# Shaping a minibinder against a DUF4352 protein

The target is a DUF4352 domain-containing protein from a Sphingobacteriaceae bacterium, possibly just one domain of it.

Target sequence: MIPDSVTFSNHKVVLSIKNIKAKDVFNQPENDTSIEITYNLEVTNNDTINGKYIFINPKNFRLVLDNHHKLTHAFYNASGADPQSTTTSVGNIFNLPAKTKPVALDLFFADSVARVKINFK

The site spans strands and loops, including target residues K23 to T33, Y53 to K59 and H73 to A78. The binder has 91 residues and presents two helices to this surface.

Starting binder: SPMRPLSPRERRILHRMNFYERVANRLENILRQLIRIARLYRQIRRLRGGGSEEARERARERAERLPELIDFIVDQVDLLVDYIRRRARRQ

Here is the predicted structure of the unmutated complex.
């Protein structure tokens, strides 16, 4: 499966969304159901060997829903990559209201934003 | 494993186990980042004590990483505390 990815900084930084999954979650004591979206963030630094370390903190990424609302993470993790390396952060979670669907993820790096479309099928 | 529906008591036990697992995983992640900060700080001290222009430049590069790591850890602690507090209100 080819993951959706975006590039920043003239292709020196590649962010890839991997293993995106959804599951229904029963919430106690609210006694309701929500949707948990999890994903892994893969960070690739394509800079030259003497280039700079890149640290990616997905705190400000936003999950775009089919009702056009944007969500912040319930939990997230950061990772950094030395030049010519790839690292992955796991444990990135959004909690969605029932009867909503994720349609895109807005990724931010430096002063740039890119949107990755999400398709579970 | 049987496919029978869980009782309300069994659901509460499973929910509690999931809670503890998430707390433990987040604490472990925070601990790893704190250890990384401690190691980075010691590297900066050693490089500054080395006296060469190259060592001082390497010290500055490493010091530039600290604010992002610290901000990340503070945010992770805040999120974890909020998560625990929401759970504790229900007990």

Every structure and outcome here is computed, and none is measured. Each round mutates the incumbent, the best binder so far, and is compared with it.

## Round 1

Q: Binder E68, in helix 2, rests against target F55. What does E68Q do?

A: Predicted binding is stronger, and E68Q is kept. Q68 still touches target F55, while binder H15 gains target F26. A neutral amide probably suits the aromatic ring better than a negative charge does.

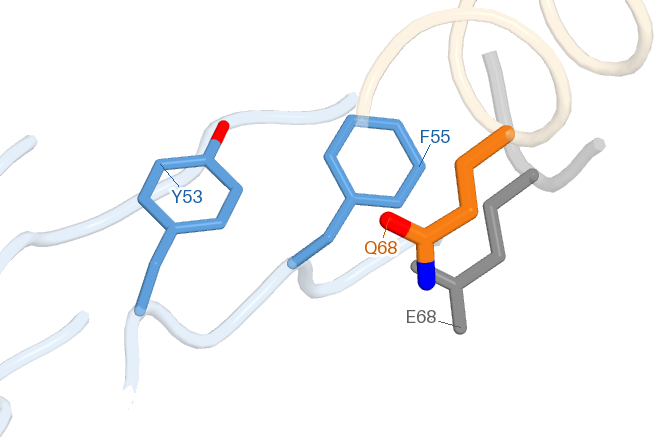
E68Q beside target Y53 and F55, with the old side chain gray, the new one orange and target residues blue. In every panel, a dashed line is a polar contact in that particular model; only those that persist from model to model count as bonds in the text.

## Round 2

Q: Binder R26, in helix 1, lies against target F75 and hydrogen-bonds to the backbone of target G91. How does R26N fare?

A: It is predicted to bind better and becomes the incumbent. N26 only grazes target F75, but binder L79 gains contact with that ring. Removing a long, charged side chain may let the helices settle around it.

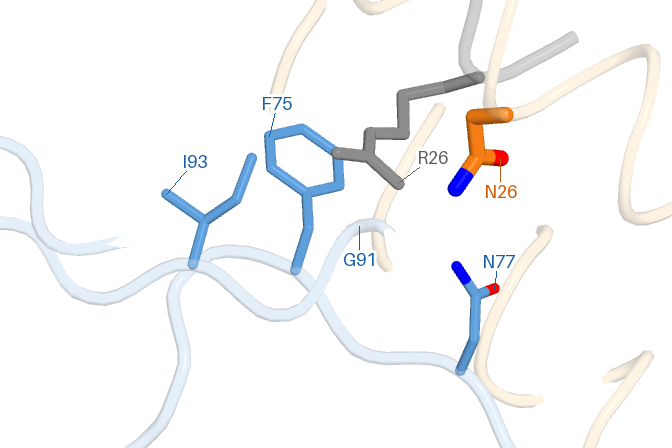
R26N with target F75, N77, G91 and I93.

## Round 3

Q: Binder R90, at the end of helix 2, brushes target Q28 and P29. What follows from R90F?

A: Predicted affinity is about the same, so the incumbent stays. F90 sits against target P29 and binder H15 gains contacts, but binder R12 loses target Q28. These shifts may cancel.

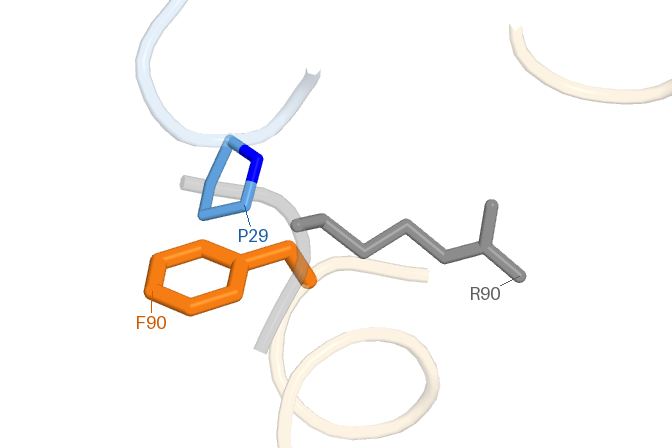
R90F beside target P29.

## Round 4

Q: Binder R12, in helix 1, leans on target Q28, and binder Q68 on target F55. What happens with R12S plus Q68Y?

A: The modelled interaction gets weaker, and both are dropped. S12 hydrogen-bonds to target Q28 and Y68 retains target F55, but binder L79 loses target F75. That lost packing may matter, though neither mutation can be singled out.

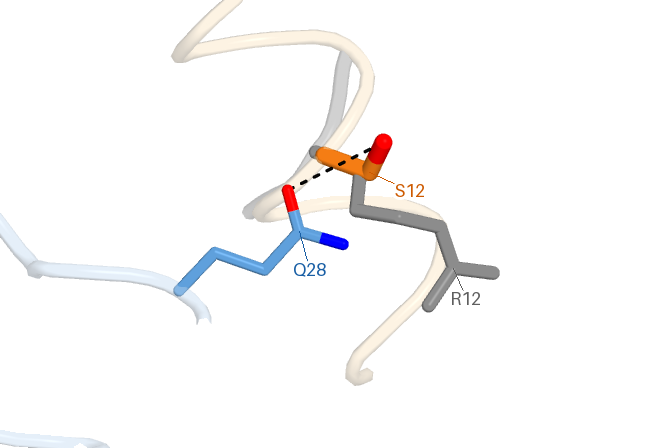
R12S beside target Q28.

## Round 5

Q: Binder R22, in helix 1, forms a salt bridge with target E36 and touches target F75, while binder R90 skims target Q28 and P29. What do R22V and R90Y do together?

A: Predicted binding is far weaker, and the pair is discarded. No reliable docking emerges. Since position 90 tolerates phenylalanine, losing the R22 salt bridge is the likelier cause, although it is not tested alone.

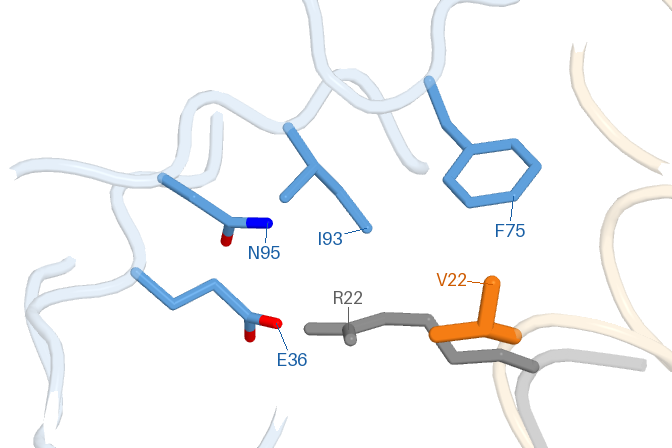
R22V with target E36, F75, I93 and N95.

## Round 6

Q: In helix 2, binder R65 lies along target Y53 and pairs with target D82, and binder Q68 meets target F55. How do R65W and Q68Y fare?

A: This is a much poorer predicted binder, so the incumbent stands. Its placement on the target is uncertain. Tryptophan cannot replace the salt bridge, and the added rings may crowd the target's own.

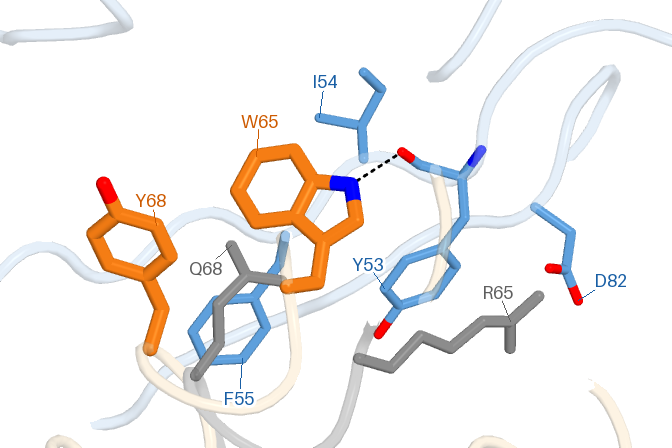
R65W and Q68Y with target Y53, I54, F55 and D82.

## Round 7

Q: Binder F72, in helix 2, contacts target Y76, N77 and A78. What is the effect of F72M?

A: Predicted affinity is far lower, and the mutation is dropped. There is no dependable complex to inspect. Flexible methionine may define this patch less well than a rigid side chain.

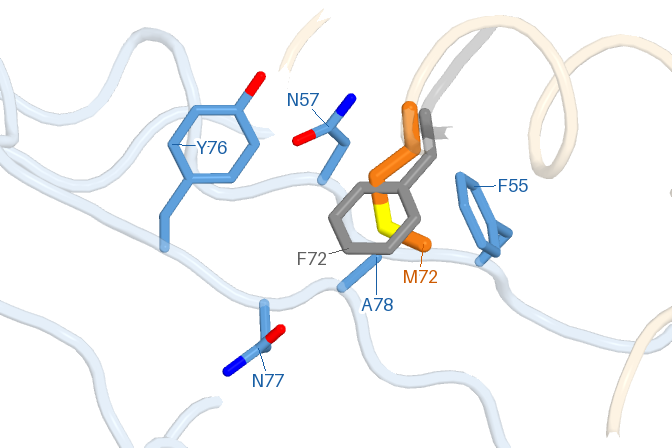
F72M with target F55, N57, Y76, N77 and A78.

## Round 8

Q: Binder F72 again starts against target Y76, N77 and A78. What about F72V?

A: The modelled interaction gets stronger, and F72V is carried forward. V72 touches target F55, Y76 and A78. On helix 1, binder N29 now nestles against target F75 and N77, and binder R22 hydrogen-bonds to target N95. A compact, branched side chain may let both helices seat better.

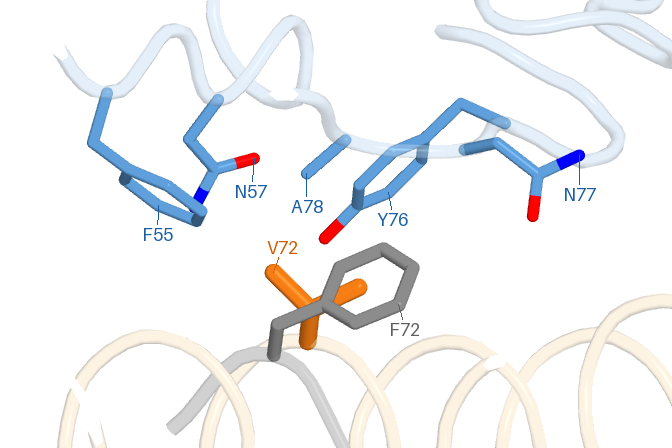
F72V with target F55, N57, Y76, N77 and A78.

## Round 9

Q: Binder I30, in helix 1, touches target F75. Binder D75, in helix 2, meets target K59 and hydrogen-bonds to target Y76. What comes of I30Y with D75P?

A: The design is predicted to bind far worse and is discarded. It finds no convincing position. Proline removes the acid and probably disrupts the helix, while tyrosine may crowd target F75; either could be responsible.

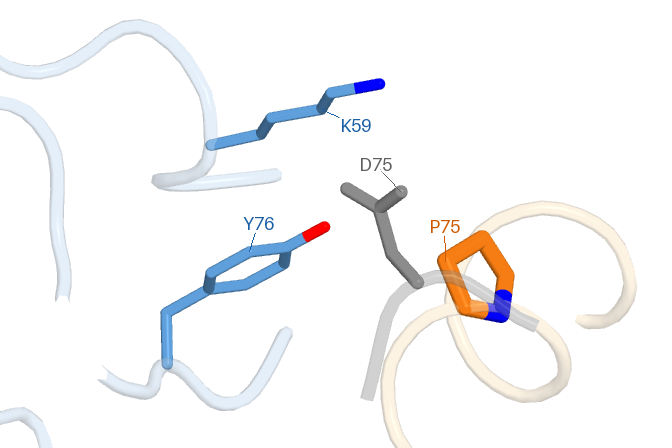
D75P beside target K59 and Y76.

## Round 10

Q: In helix 2, binder Q76 touches target F75 and hydrogen-bonds to target N77 and the Y76 backbone. Binder L79 covers target A74, F75 and Y76. What do Q76N and L79Q do?

A: Predicted binding is much weaker, so neither is kept. N76 retains the backbone bond but loses target N77, and Q79 makes only glancing contacts. Shorter reach and lost hydrophobic packing may both contribute.

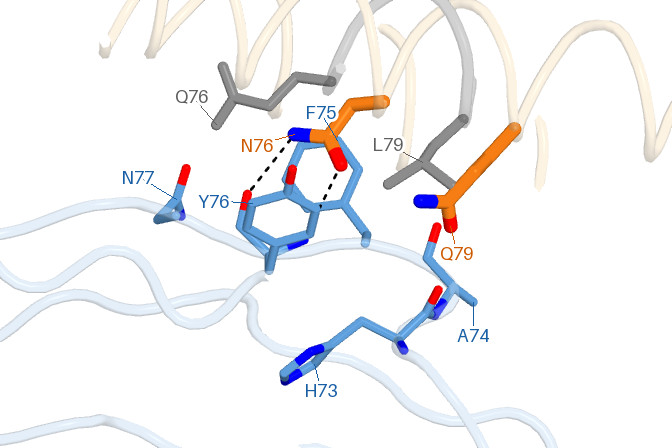
L79Q and Q76N with target H73, A74, F75, Y76 and N77.

## Round 11

Q: Binder N18, in helix 1, just reaches target K23, and binder R87, in helix 2, has no lasting target contact. How do N18Q and R87M fare?

A: Predicted affinity is higher, and both join the incumbent. Q18 hydrogen-bonds to the backbone of target D24 and F26 and lies against target V25. Binder L6 and L14 gain target F26, while M87 stays clear of the target. Glutamine's extra reach to the strand is a plausible reason, but R87M may contribute indirectly.

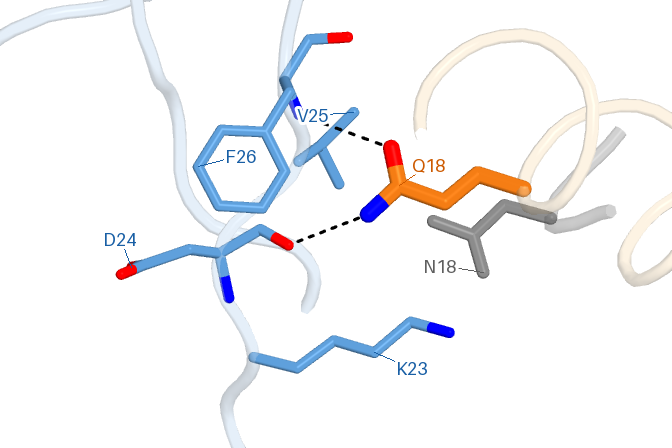
N18Q with target K23, D24, V25 and F26.

## Round 12

Q: Binder Q76 touches target F75 and hydrogen-bonds to target N77 and the Y76 backbone. What does Q76D do?

A: The modelled interaction gets far weaker, and the incumbent stays. D76 hardly reaches target Y76 and N77, and the hydrogen bonds vanish. Aspartate is shorter, charged and lacks a side-chain donor, which probably makes it a poor substitute for the amide.

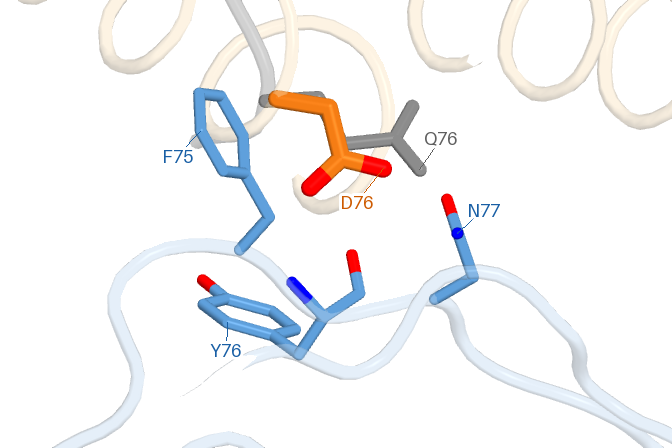
Q76D with target F75, Y76 and N77.

## Round 13

Q: Binder V72 sits against target F55 and A78. What happens with V72W?

A: It is a far poorer predicted binder, so valine remains. W72 keeps those partners and adds target N77, yet distant binder L6 and R11 lose target F26 and N31. The large ring may tilt the binder. Size cannot be everything, though, since methionine also fares badly where phenylalanine is tolerated.

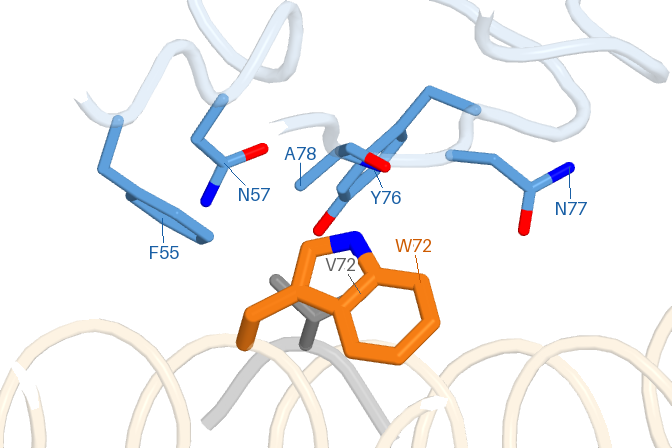
V72W with target F55, N57, Y76, N77 and A78.

## Round 14

Q: Binder M3, in the opening loop, makes no persistent target contact. What is the effect of M3I?

A: Predicted binding is essentially unchanged, and the mutation is not kept. I3 also stays off the target, as might be expected of a conservative swap outside the interface.

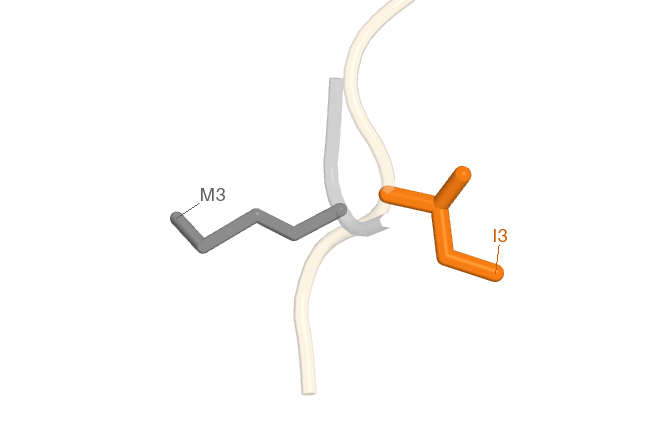
M3I, with no target residue close enough to draw.

## Round 15

Q: In helix 1, binder R11 touches and hydrogen-bonds to target N31, while binder M17 has no regular target partner. What do R11K and M17R do?

A: Predicted affinity stays about level, leaving the incumbent in place. K11 moves to target F26, and R17 finds no partner. Binder Q18 gains target N27, while binder E21 loses its salt bridge to target K23. The gains and losses seem to balance.

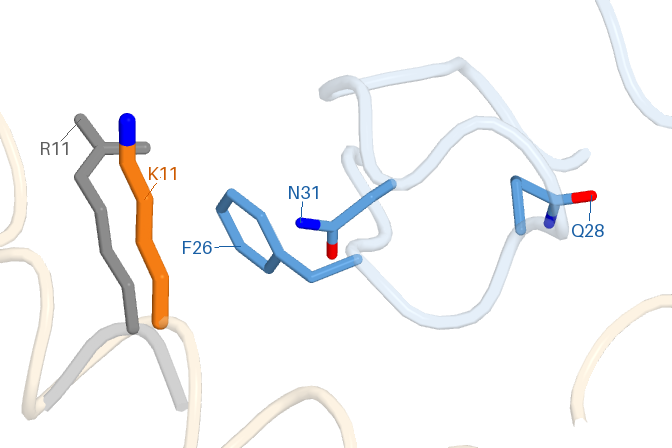
R11K with target F26, Q28 and N31.

## Round 16

Q: Binder L79 covers target A74, F75 and Y76. How does L79V fare?

A: It is predicted to bind much worse and is dropped. V79 reaches only target F75, and several helix 1 contacts disappear. Together with round 10, this suggests that the position needs both length and hydrophobicity.

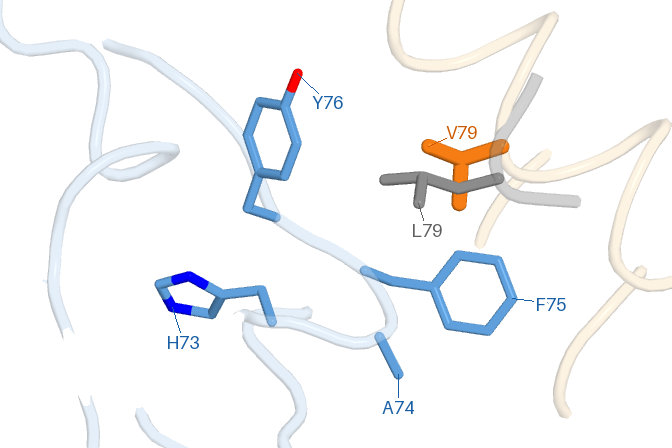
L79V with target H73, A74, F75 and Y76.

## Round 17

Q: Binder Q33, in helix 1, grazes target N77 and A78, and binder Q76 hydrogen-bonds to target Y76 and N77. What follows from Q33P plus Q76W?

A: Predicted binding is far weaker, and both are discarded. The binder cannot be placed with confidence. Proline may distort helix 1, and tryptophan replaces a well-connected amide with bulk; their effects cannot be separated.

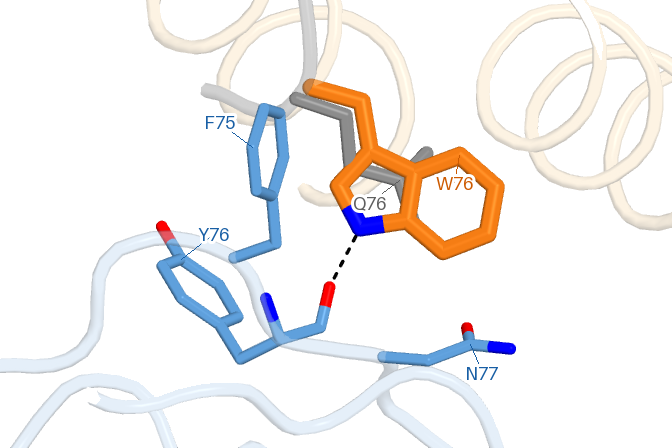
Q76W with target F75, Y76 and N77.

## Round 18

Q: In helix 1, binder N29 rests on target F75, and binder Q33 lightly touches target N77 and A78. What do N29I and Q33N do?

A: The pair makes a better predicted binder and is kept. I29 lies against target F75 and N77, and N33 hydrogen-bonds to target N77. Hydrophobic cover and a well-placed amide may together outweigh the contacts lost by binder R36 and L69.

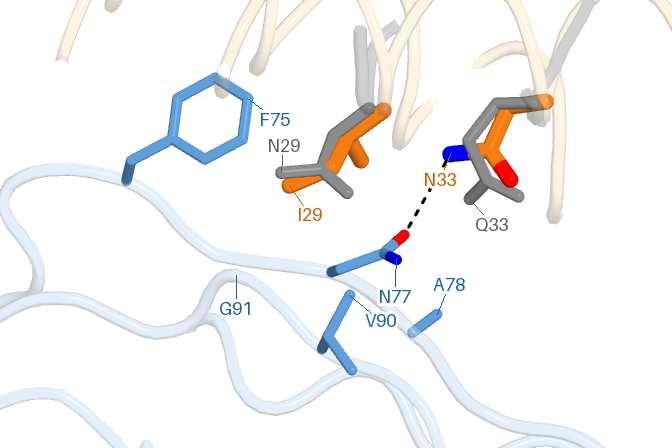
N29I and Q33N with target F75, N77, A78, V90 and G91.

## What this target wants

The best design is the round 18 incumbent, carrying N18Q, R26N, N29I, Q33N, E68Q, F72V and R87M. It is predicted to bind far better than the start, with a confidently modelled interface.

Final binder: SPMRPLSPRERRILHRMQFYERVANNLEIILRNLIRIARLYRQIRRLRGGGSEEARERARERAERLPQLIDVIVDQVDLLVDYIRRMARRQ

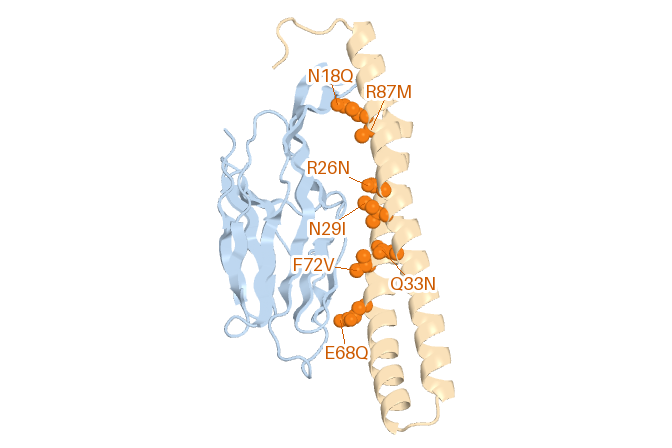
The final complex, with the target pale blue, the binder pale orange and side chains that differ from the start as orange spheres.

The predictions favor a close fit around target F75 to A78. On the binder, that means leucine at 79, compact valine at 72 and glutamine at 76 for its hydrogen bonds. Across on helix 1, they favor asparagine over arginine at 26, and isoleucine at 29 paired with asparagine at 33.

Around this core, the favored binder has neutral Q68 beside target F55 and Q18 reaching the backbone of target D24 and F26. It keeps R22, R65 and D75 opposite target E36, D82 and K59, though these are only ever changed alongside other mutations. Binder positions 3, 11, 17 and 90 appear more forgiving.

The predictions argue against methionine or tryptophan at binder position 72 and against shortening the side chains at 76 or 79. Combinations that remove the R22 or R65 salt bridge, or put proline within a helix, are also disfavored.